The target is a phosphotyrosine protein phosphatase I domain-containing protein from Bacteria candidate phyla.

Target sequence: MNILFVCKGNIFRSMSAEYLTKKHLEKIGMEAINVSSAGTEANPQAAHPTTVNRLKHYHCDPNNHTQRKISKEILAQQDLIICMGNNHREVIEDMGFDCLLFNEIAFDISTDVPDIEEFLAPGYTEQQKSDYIIKTINYIHNAIPHLIDHIIQK

Starting minibinder sequence: MKTEEEIREEGVAELRRKLREYGAASGKGFIPEEEARAIWRRFLELIPDEIFLAMALLQVGADPEVSLPTRRIALLVARAYQEMQAEKARQ

In silico complex, binder last:
Amino acid sequence: MNILFVCKGNIFRSMSAEYLTKKHLEKIGMEAINVSSAGTEANPQAAHPTTVNRLKHYHCDPNNHTQRKISKEILAQQDLIICMGNNHREVIEDMGFDCLLFNEIAFDISTDVPDIEEFLAPGYTEQQKSDYIIKTINYIHNAIPHLIDHIIQK
Amino acid sequence: MKTEEEIREEGVAELRRKLREYGAASGKGFIPEEEARAIWRRFLELIPDEIFLAMALLQVGADPEVSLPTRRIALLVARAYQEMQAEKARQ
């Protein structure tokens, strides 16, 4: 079974979901599920140090992560496409593929896992940015058991 | 005399208690957007710092020891904040 997480840049939300889900599947012995991630834009850039450090706190090492942009070829290989936000879902649906929101699967609510600029007011500090990153990664980590349970029970 | 930190800690404790009450009352944790906005405004009176309040709600939504209905309400209230920020950005 092939699962793809999608956000915009593939260096924060979808990358974190990939690595945290891989860790959870390893823990529960479900290694037959393949997990990957991609971005709708995936412009070359480094992950924020706080993202990398928080993933390492959860025993994930994203150093070998390679950003990649979605394509019809990538999407066609997936059994389940999970978008972090509605704007990503719109792009994927316009390409002719079905997908679900992360929060729809985990919690049965149609909300986004927001990007930094979508959640924080303009003029936010570096400390506020780092705090949001940490809390968002904690959120994804703690949502993944619910997410996987719902996927497996389908 | 209470410090600002003590006021925030008491506000977070009350916020968590109210979220559990809202979770129990809703049954499954689904509330309409108008109710989520009203709850946000009430919580802002307890914690008059929008970013800190939004972060506290996300922390409840992330807490695996909190019931699913309570986590849903926290996330829906945080979404109401996000929608209000998006409305401001369009002005």

All structures here are predicted, and every effect on binding is a computed judgment of the modelled interface, not a measurement.

The first step is L76F, in helix 4 of the binder, and predicted affinity is much lower. L76 only grazes the target's I109 and T111, and with phenylalanine no reliable binding pose emerges. A rigid aromatic ring may be hard to fit at this edge of the interface. The starting design stays.

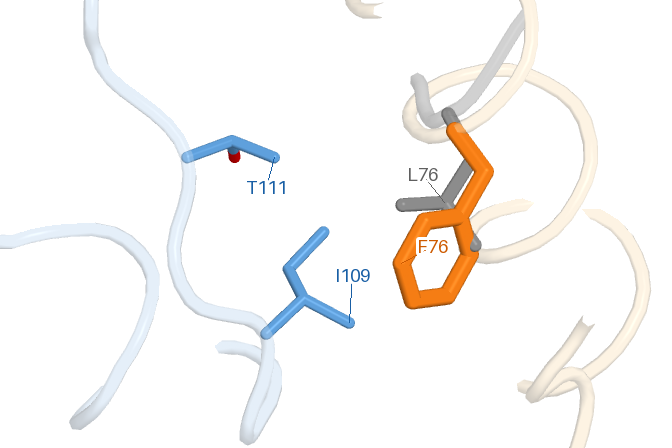
L76F beside the target's I109 and T111, with the old side chain in gray, the new one in orange and target residues in blue. Dashes in these pictures mark polar contacts in a single prediction; some don't hold up in repeat predictions, and the text doesn't count them.

A62M, in the binder's helix 3, is strongly disfavored by the calculation. The alanine rests against the target's Y139 while its backbone hydrogen-bonds to N142. The methionine variant has no convincing placement, which suggests that the helix lies too close to the target here for a long side chain.

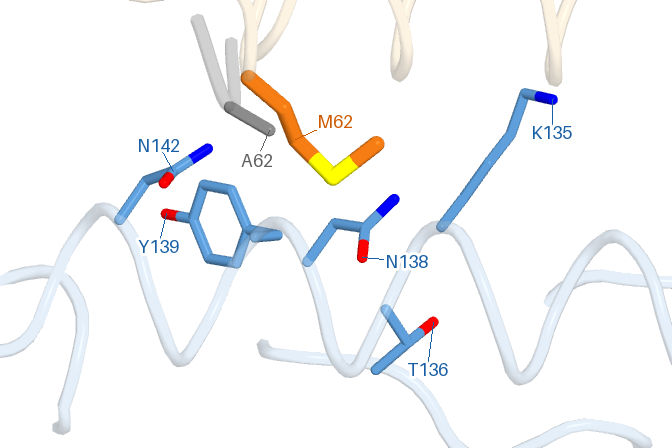
A62M with the target's K135, T136, N138, Y139 and N142.

With L75Q, in helix 4, computed binding goes down sharply. L75 nestles against a hydrophobic cluster on the target, made of F107, I109 and Y139. Glutamine is similar in size but polar, and the complex can no longer be modelled with confidence. Its amide is probably a poor match for these greasy neighbors.

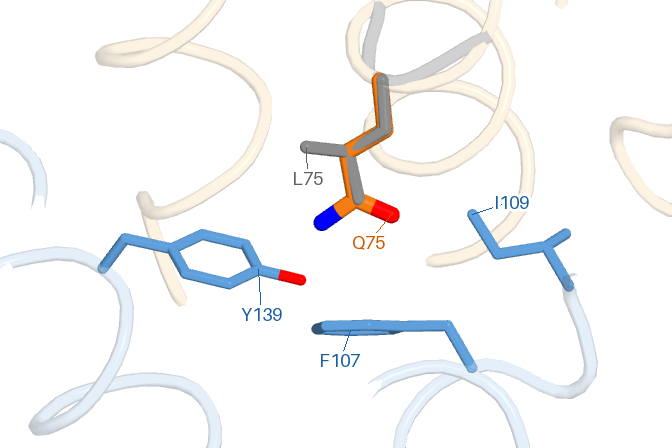
L75Q, with the variant laid onto the earlier design's pose, near the target's F107, I109 and Y139.

L75Y, at the same position, makes a poorer predicted binder. Of the leucine's target partners, tyrosine keeps only F107, and the pose shifts. The binder's F30 also loses the target's I109, M55 loses D131, and L58 loses Y132. The site seems to call for leucine's compact shape as well as its hydrophobicity, and L75 is kept.

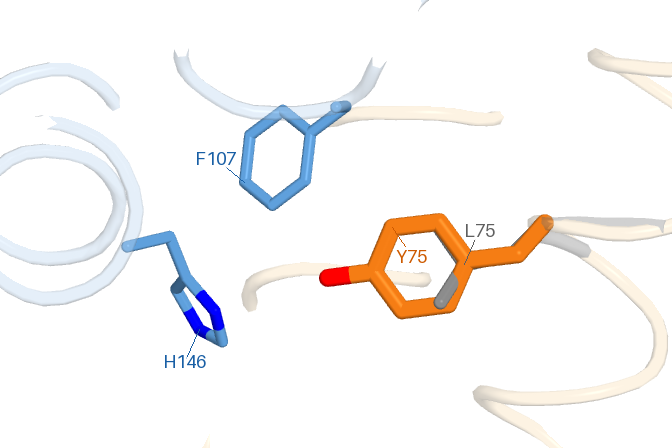
L75Y, with the old binder laid onto the new pose, near the target's F107 and H146.

The replacement M55Q, in helix 3, is far inferior by the score. Methionine lies against the target's D131, Y132 and K135, whereas glutamine leaves the binder without a dependable pose. Although the aspartate and lysine carry charges, their carbon stems and the tyrosine ring probably form a surface that suits a flexible, nonpolar chain.

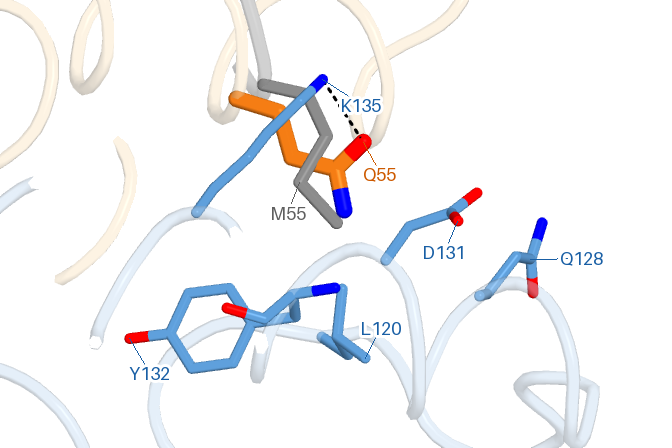
M55Q with the target's L120, Q128, D131, Y132 and K135.

G61M, also in helix 3, leaves predicted affinity about the same. The glycine hardly reaches the target's F107 and Y139. Methionine does pack against F107, but the binder adopts a different pose, so this is more than a contact added to the old interface. With no net gain, the replacement is not kept.

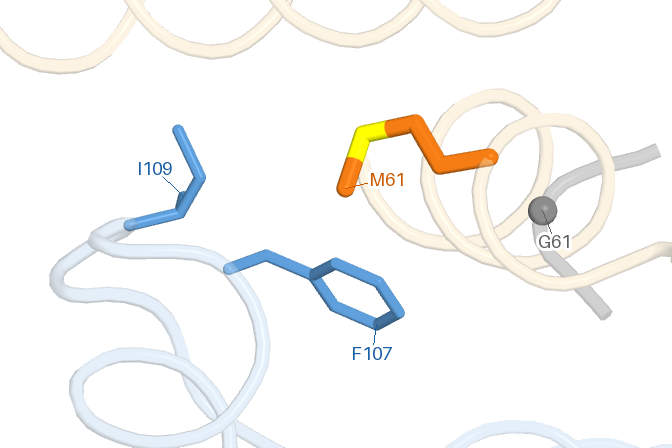
G61M with the target's F107 and I109.

For M55R, predicted affinity is far lower. Arginine might be expected to pair with the target's D131, but no trustworthy pose is found to take the place of methionine's packing on D131, Y132 and K135. It would put a charge beside K135 and, like glutamine, a polar tip on an apparently nonpolar seat.

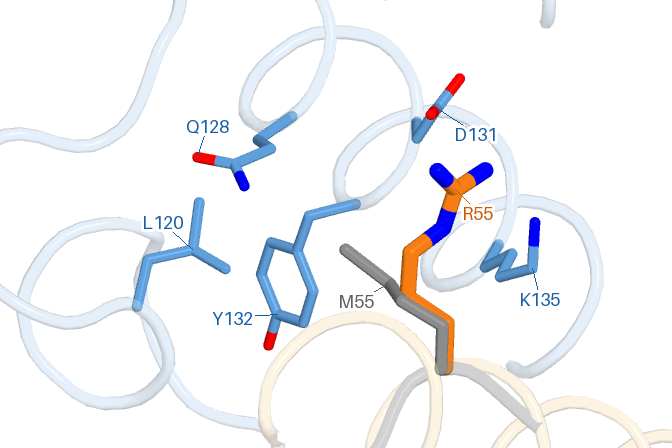
M55R, with the variant laid onto the earlier design's pose, near the target's L120, Q128, D131, Y132 and K135.

I51T, one turn earlier in helix 3, is about level by the score. Isoleucine touches the target's L120 and Q128, and the smaller, more polar threonine keeps only Q128. The contact with L120 appears to count for little in this design. The starting sequence remains the best design so far.

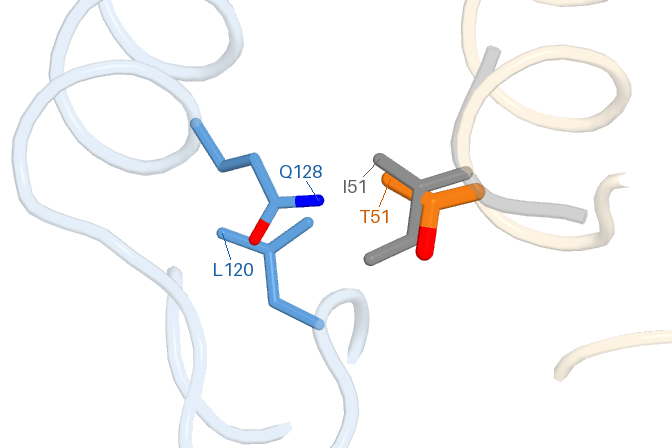
I51T with the target's L120 and Q128.

The calculation disfavors L76M. Methionine packs against the target's I109, where leucine merely brushed I109 and T111, so the contacts do not explain the decline. Taken with phenylalanine, the result suggests that reaching farther from this position is unhelpful.

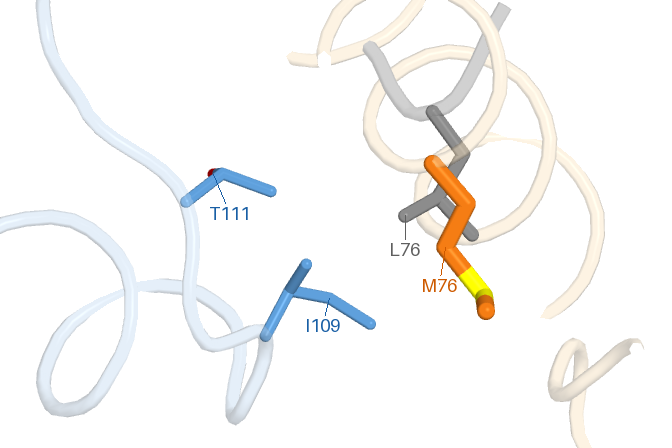
L76M with the target's I109 and T111.

Q82E, farther along helix 4, gives a much poorer predicted binder. Glutamine sits against the target's P114, and glutamate, despite its nearly identical shape, yields no credible pose. The negative charge is the likely cause, since this target loop already carries the acidic D112 and E118.

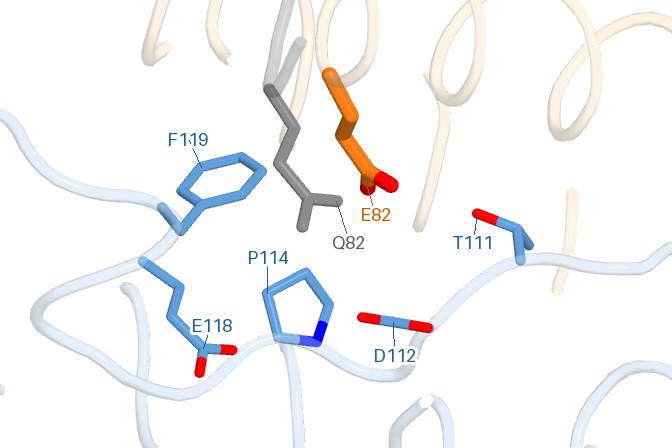
Q82E with the target's T111, D112, P114, E118 and F119.

With Q85R, another turn along helix 4, computed binding goes up. Glutamine only skims the target's A121. Arginine packs against it and hydrogen-bonds to the backbone of E118, F119 and L120. Carbonyl oxygens at the end of a helix are often free to accept hydrogen bonds, and a long, positively charged donor suits them well, which plausibly explains the gain. This becomes the best design so far.

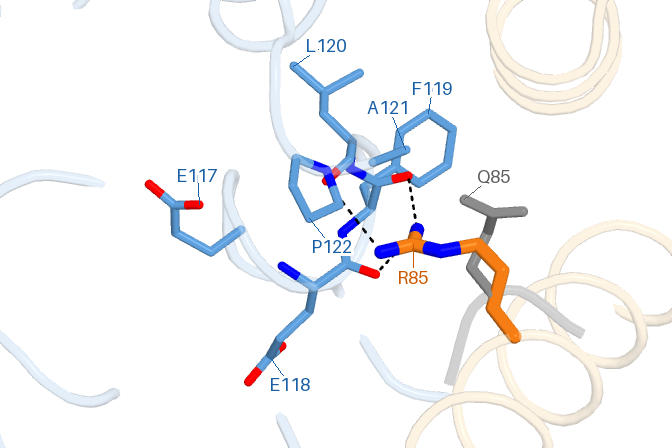
Q85R with the target's E117, E118, F119, L120, A121 and P122.

G61Q, made on the design carrying R85, is inferior by the score. As with methionine, the new side chain reaches the target's F107, which glycine scarcely touches, and the binder sits differently. A side chain here may force that rearrangement, with a polar one offering the aromatic ring less in return.

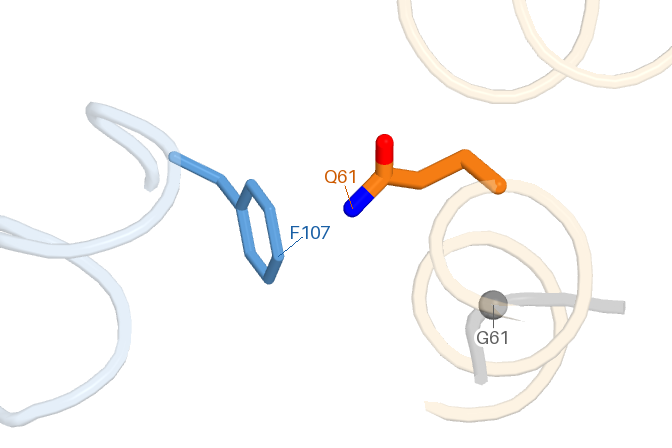
G61Q with the target's F107.

Predicted affinity is also lower for G61E. Glutamate again trades glycine's faint contacts for packing on the target's F107 in an altered pose. Because the neutral amide loses ground too, charge alone is unlikely to be the reason. The binder keeps G61.

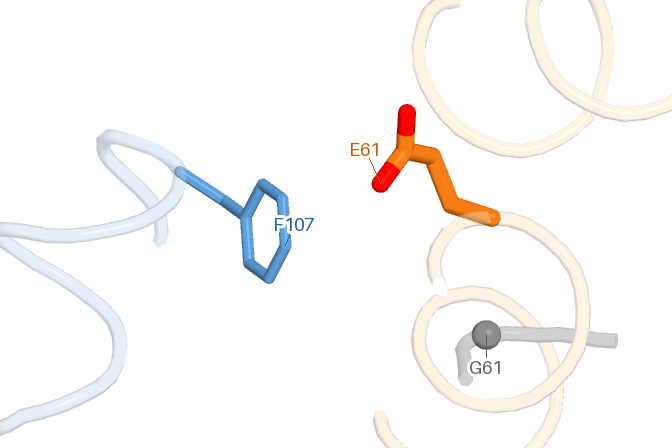
G61E with the target's F107.

F30L, in a loop of the binder, is favored by the calculation. Phenylalanine packs against the target's D108 and I109, while the smaller leucine only just reaches them. Elsewhere, the binder's I51 lets go of the target's Q128 and picks up L120, a contact missing from the design that carries only Q85R. Removing the ring may let the helices settle more comfortably, though the contacts give no clear explanation. L30 joins R85 in the best design so far.

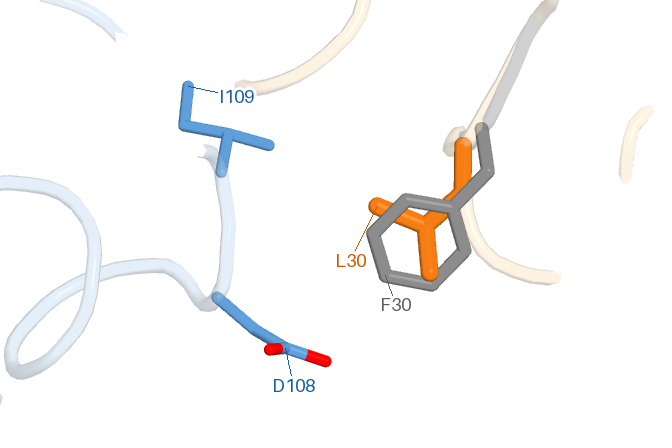
F30L with the target's D108 and I109.

Q82L produces a better predicted binder. In the current design, the glutamine lies against the target's F119, and leucine engages both F119 and P114. The binder's R71 also gains a hydrogen bond to the backbone of the target's N142. Proline and phenylalanine offer a nonpolar surface, which would account for leucine outdoing glutamine where glutamate fared so poorly. L82 is carried forward with L30 and R85.

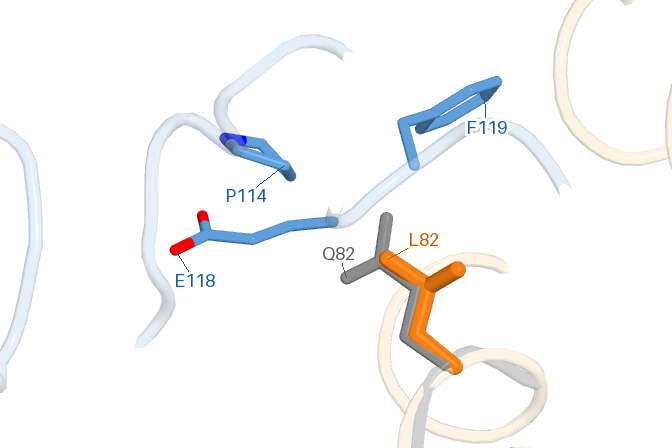
Q82L with the target's P114, E118 and F119.

M55W sends computed binding down steeply. By now the methionine packs on the target's F119 as well as D131, Y132 and K135. Tryptophan keeps F119 and Y132 and reaches V113, P114, T136 and Y139, but in a different pose that gives up D131 and K135. Its large ring system probably cannot fit where methionine does, and touching more of the target does not make up for the move.

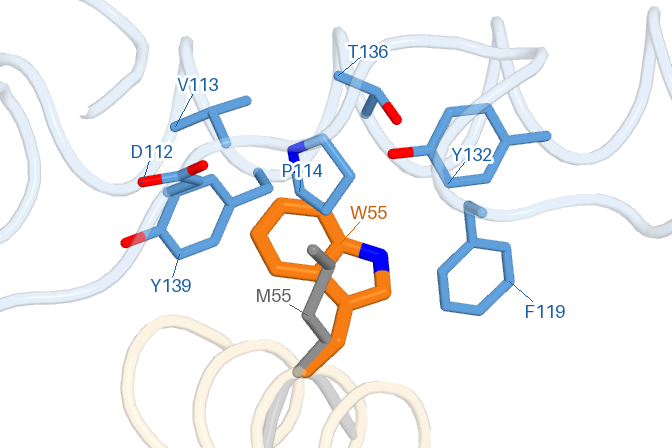
M55W, with the old binder laid onto the new pose, near the target's D112, V113, P114, F119, Y132, T136 and Y139.

The best design overall combines F30L, Q82L and Q85R. It is a far better predicted binder than the starting design, and its interface is modelled with confidence.

Final sequence: MKTEEEIREEGVAELRRKLREYGAASGKGLIPEEEARAIWRRFLELIPDEIFLAMALLQVGADPEVSLPTRRIALLVARAYLEMRAEKARQ

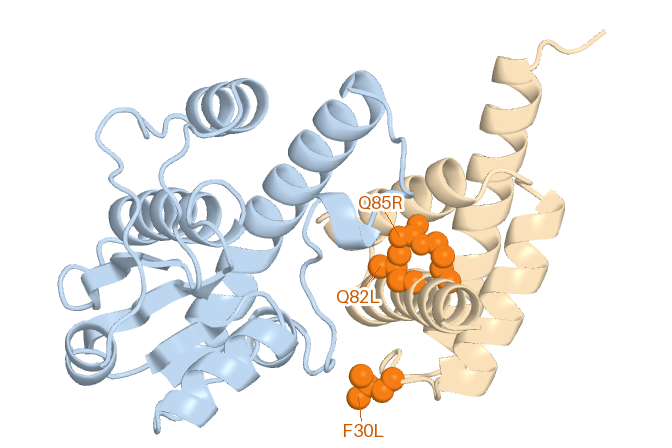
The whole final complex, with the target in pale blue, the binder in pale orange and the side chains that differ from the start as orange spheres.

For this target, the predictions favor a pair of helices with closely fitted, mostly nonpolar side chains. On the binder's helix 3, position 55 does best as a slender, flexible methionine against the target's F119, D131, Y132 and K135, and position 62 as a small alanine beside Y139 and N142. On helix 4, position 75 suits a leucine among the target's F107, I109 and Y139. Position 82 prefers leucine against P114 and F119, and position 85 an arginine that can reach the backbone of E118 and F119.

The binder's A54, L58, Q59, P64, L68, R71, R72 and R79 complete the modelled interface, with R71 and R72 hydrogen-bonding to the target's backbone at N142 and F107, respectively. None of these was varied, so their preferences are untested. At the margins, the calculation prefers leucine to phenylalanine at binder position 30, keeps leucine at 76, and tolerates threonine at 51.

The predictions argue against polar or charged side chains at binder positions 55 and 75, a negative charge at 82, and added bulk at 55, 62, 75 or 76. Filling in G61 brings no predicted benefit, and polar residues there do worse. Throughout, a new contact that comes with a changed pose fails to raise predicted affinity.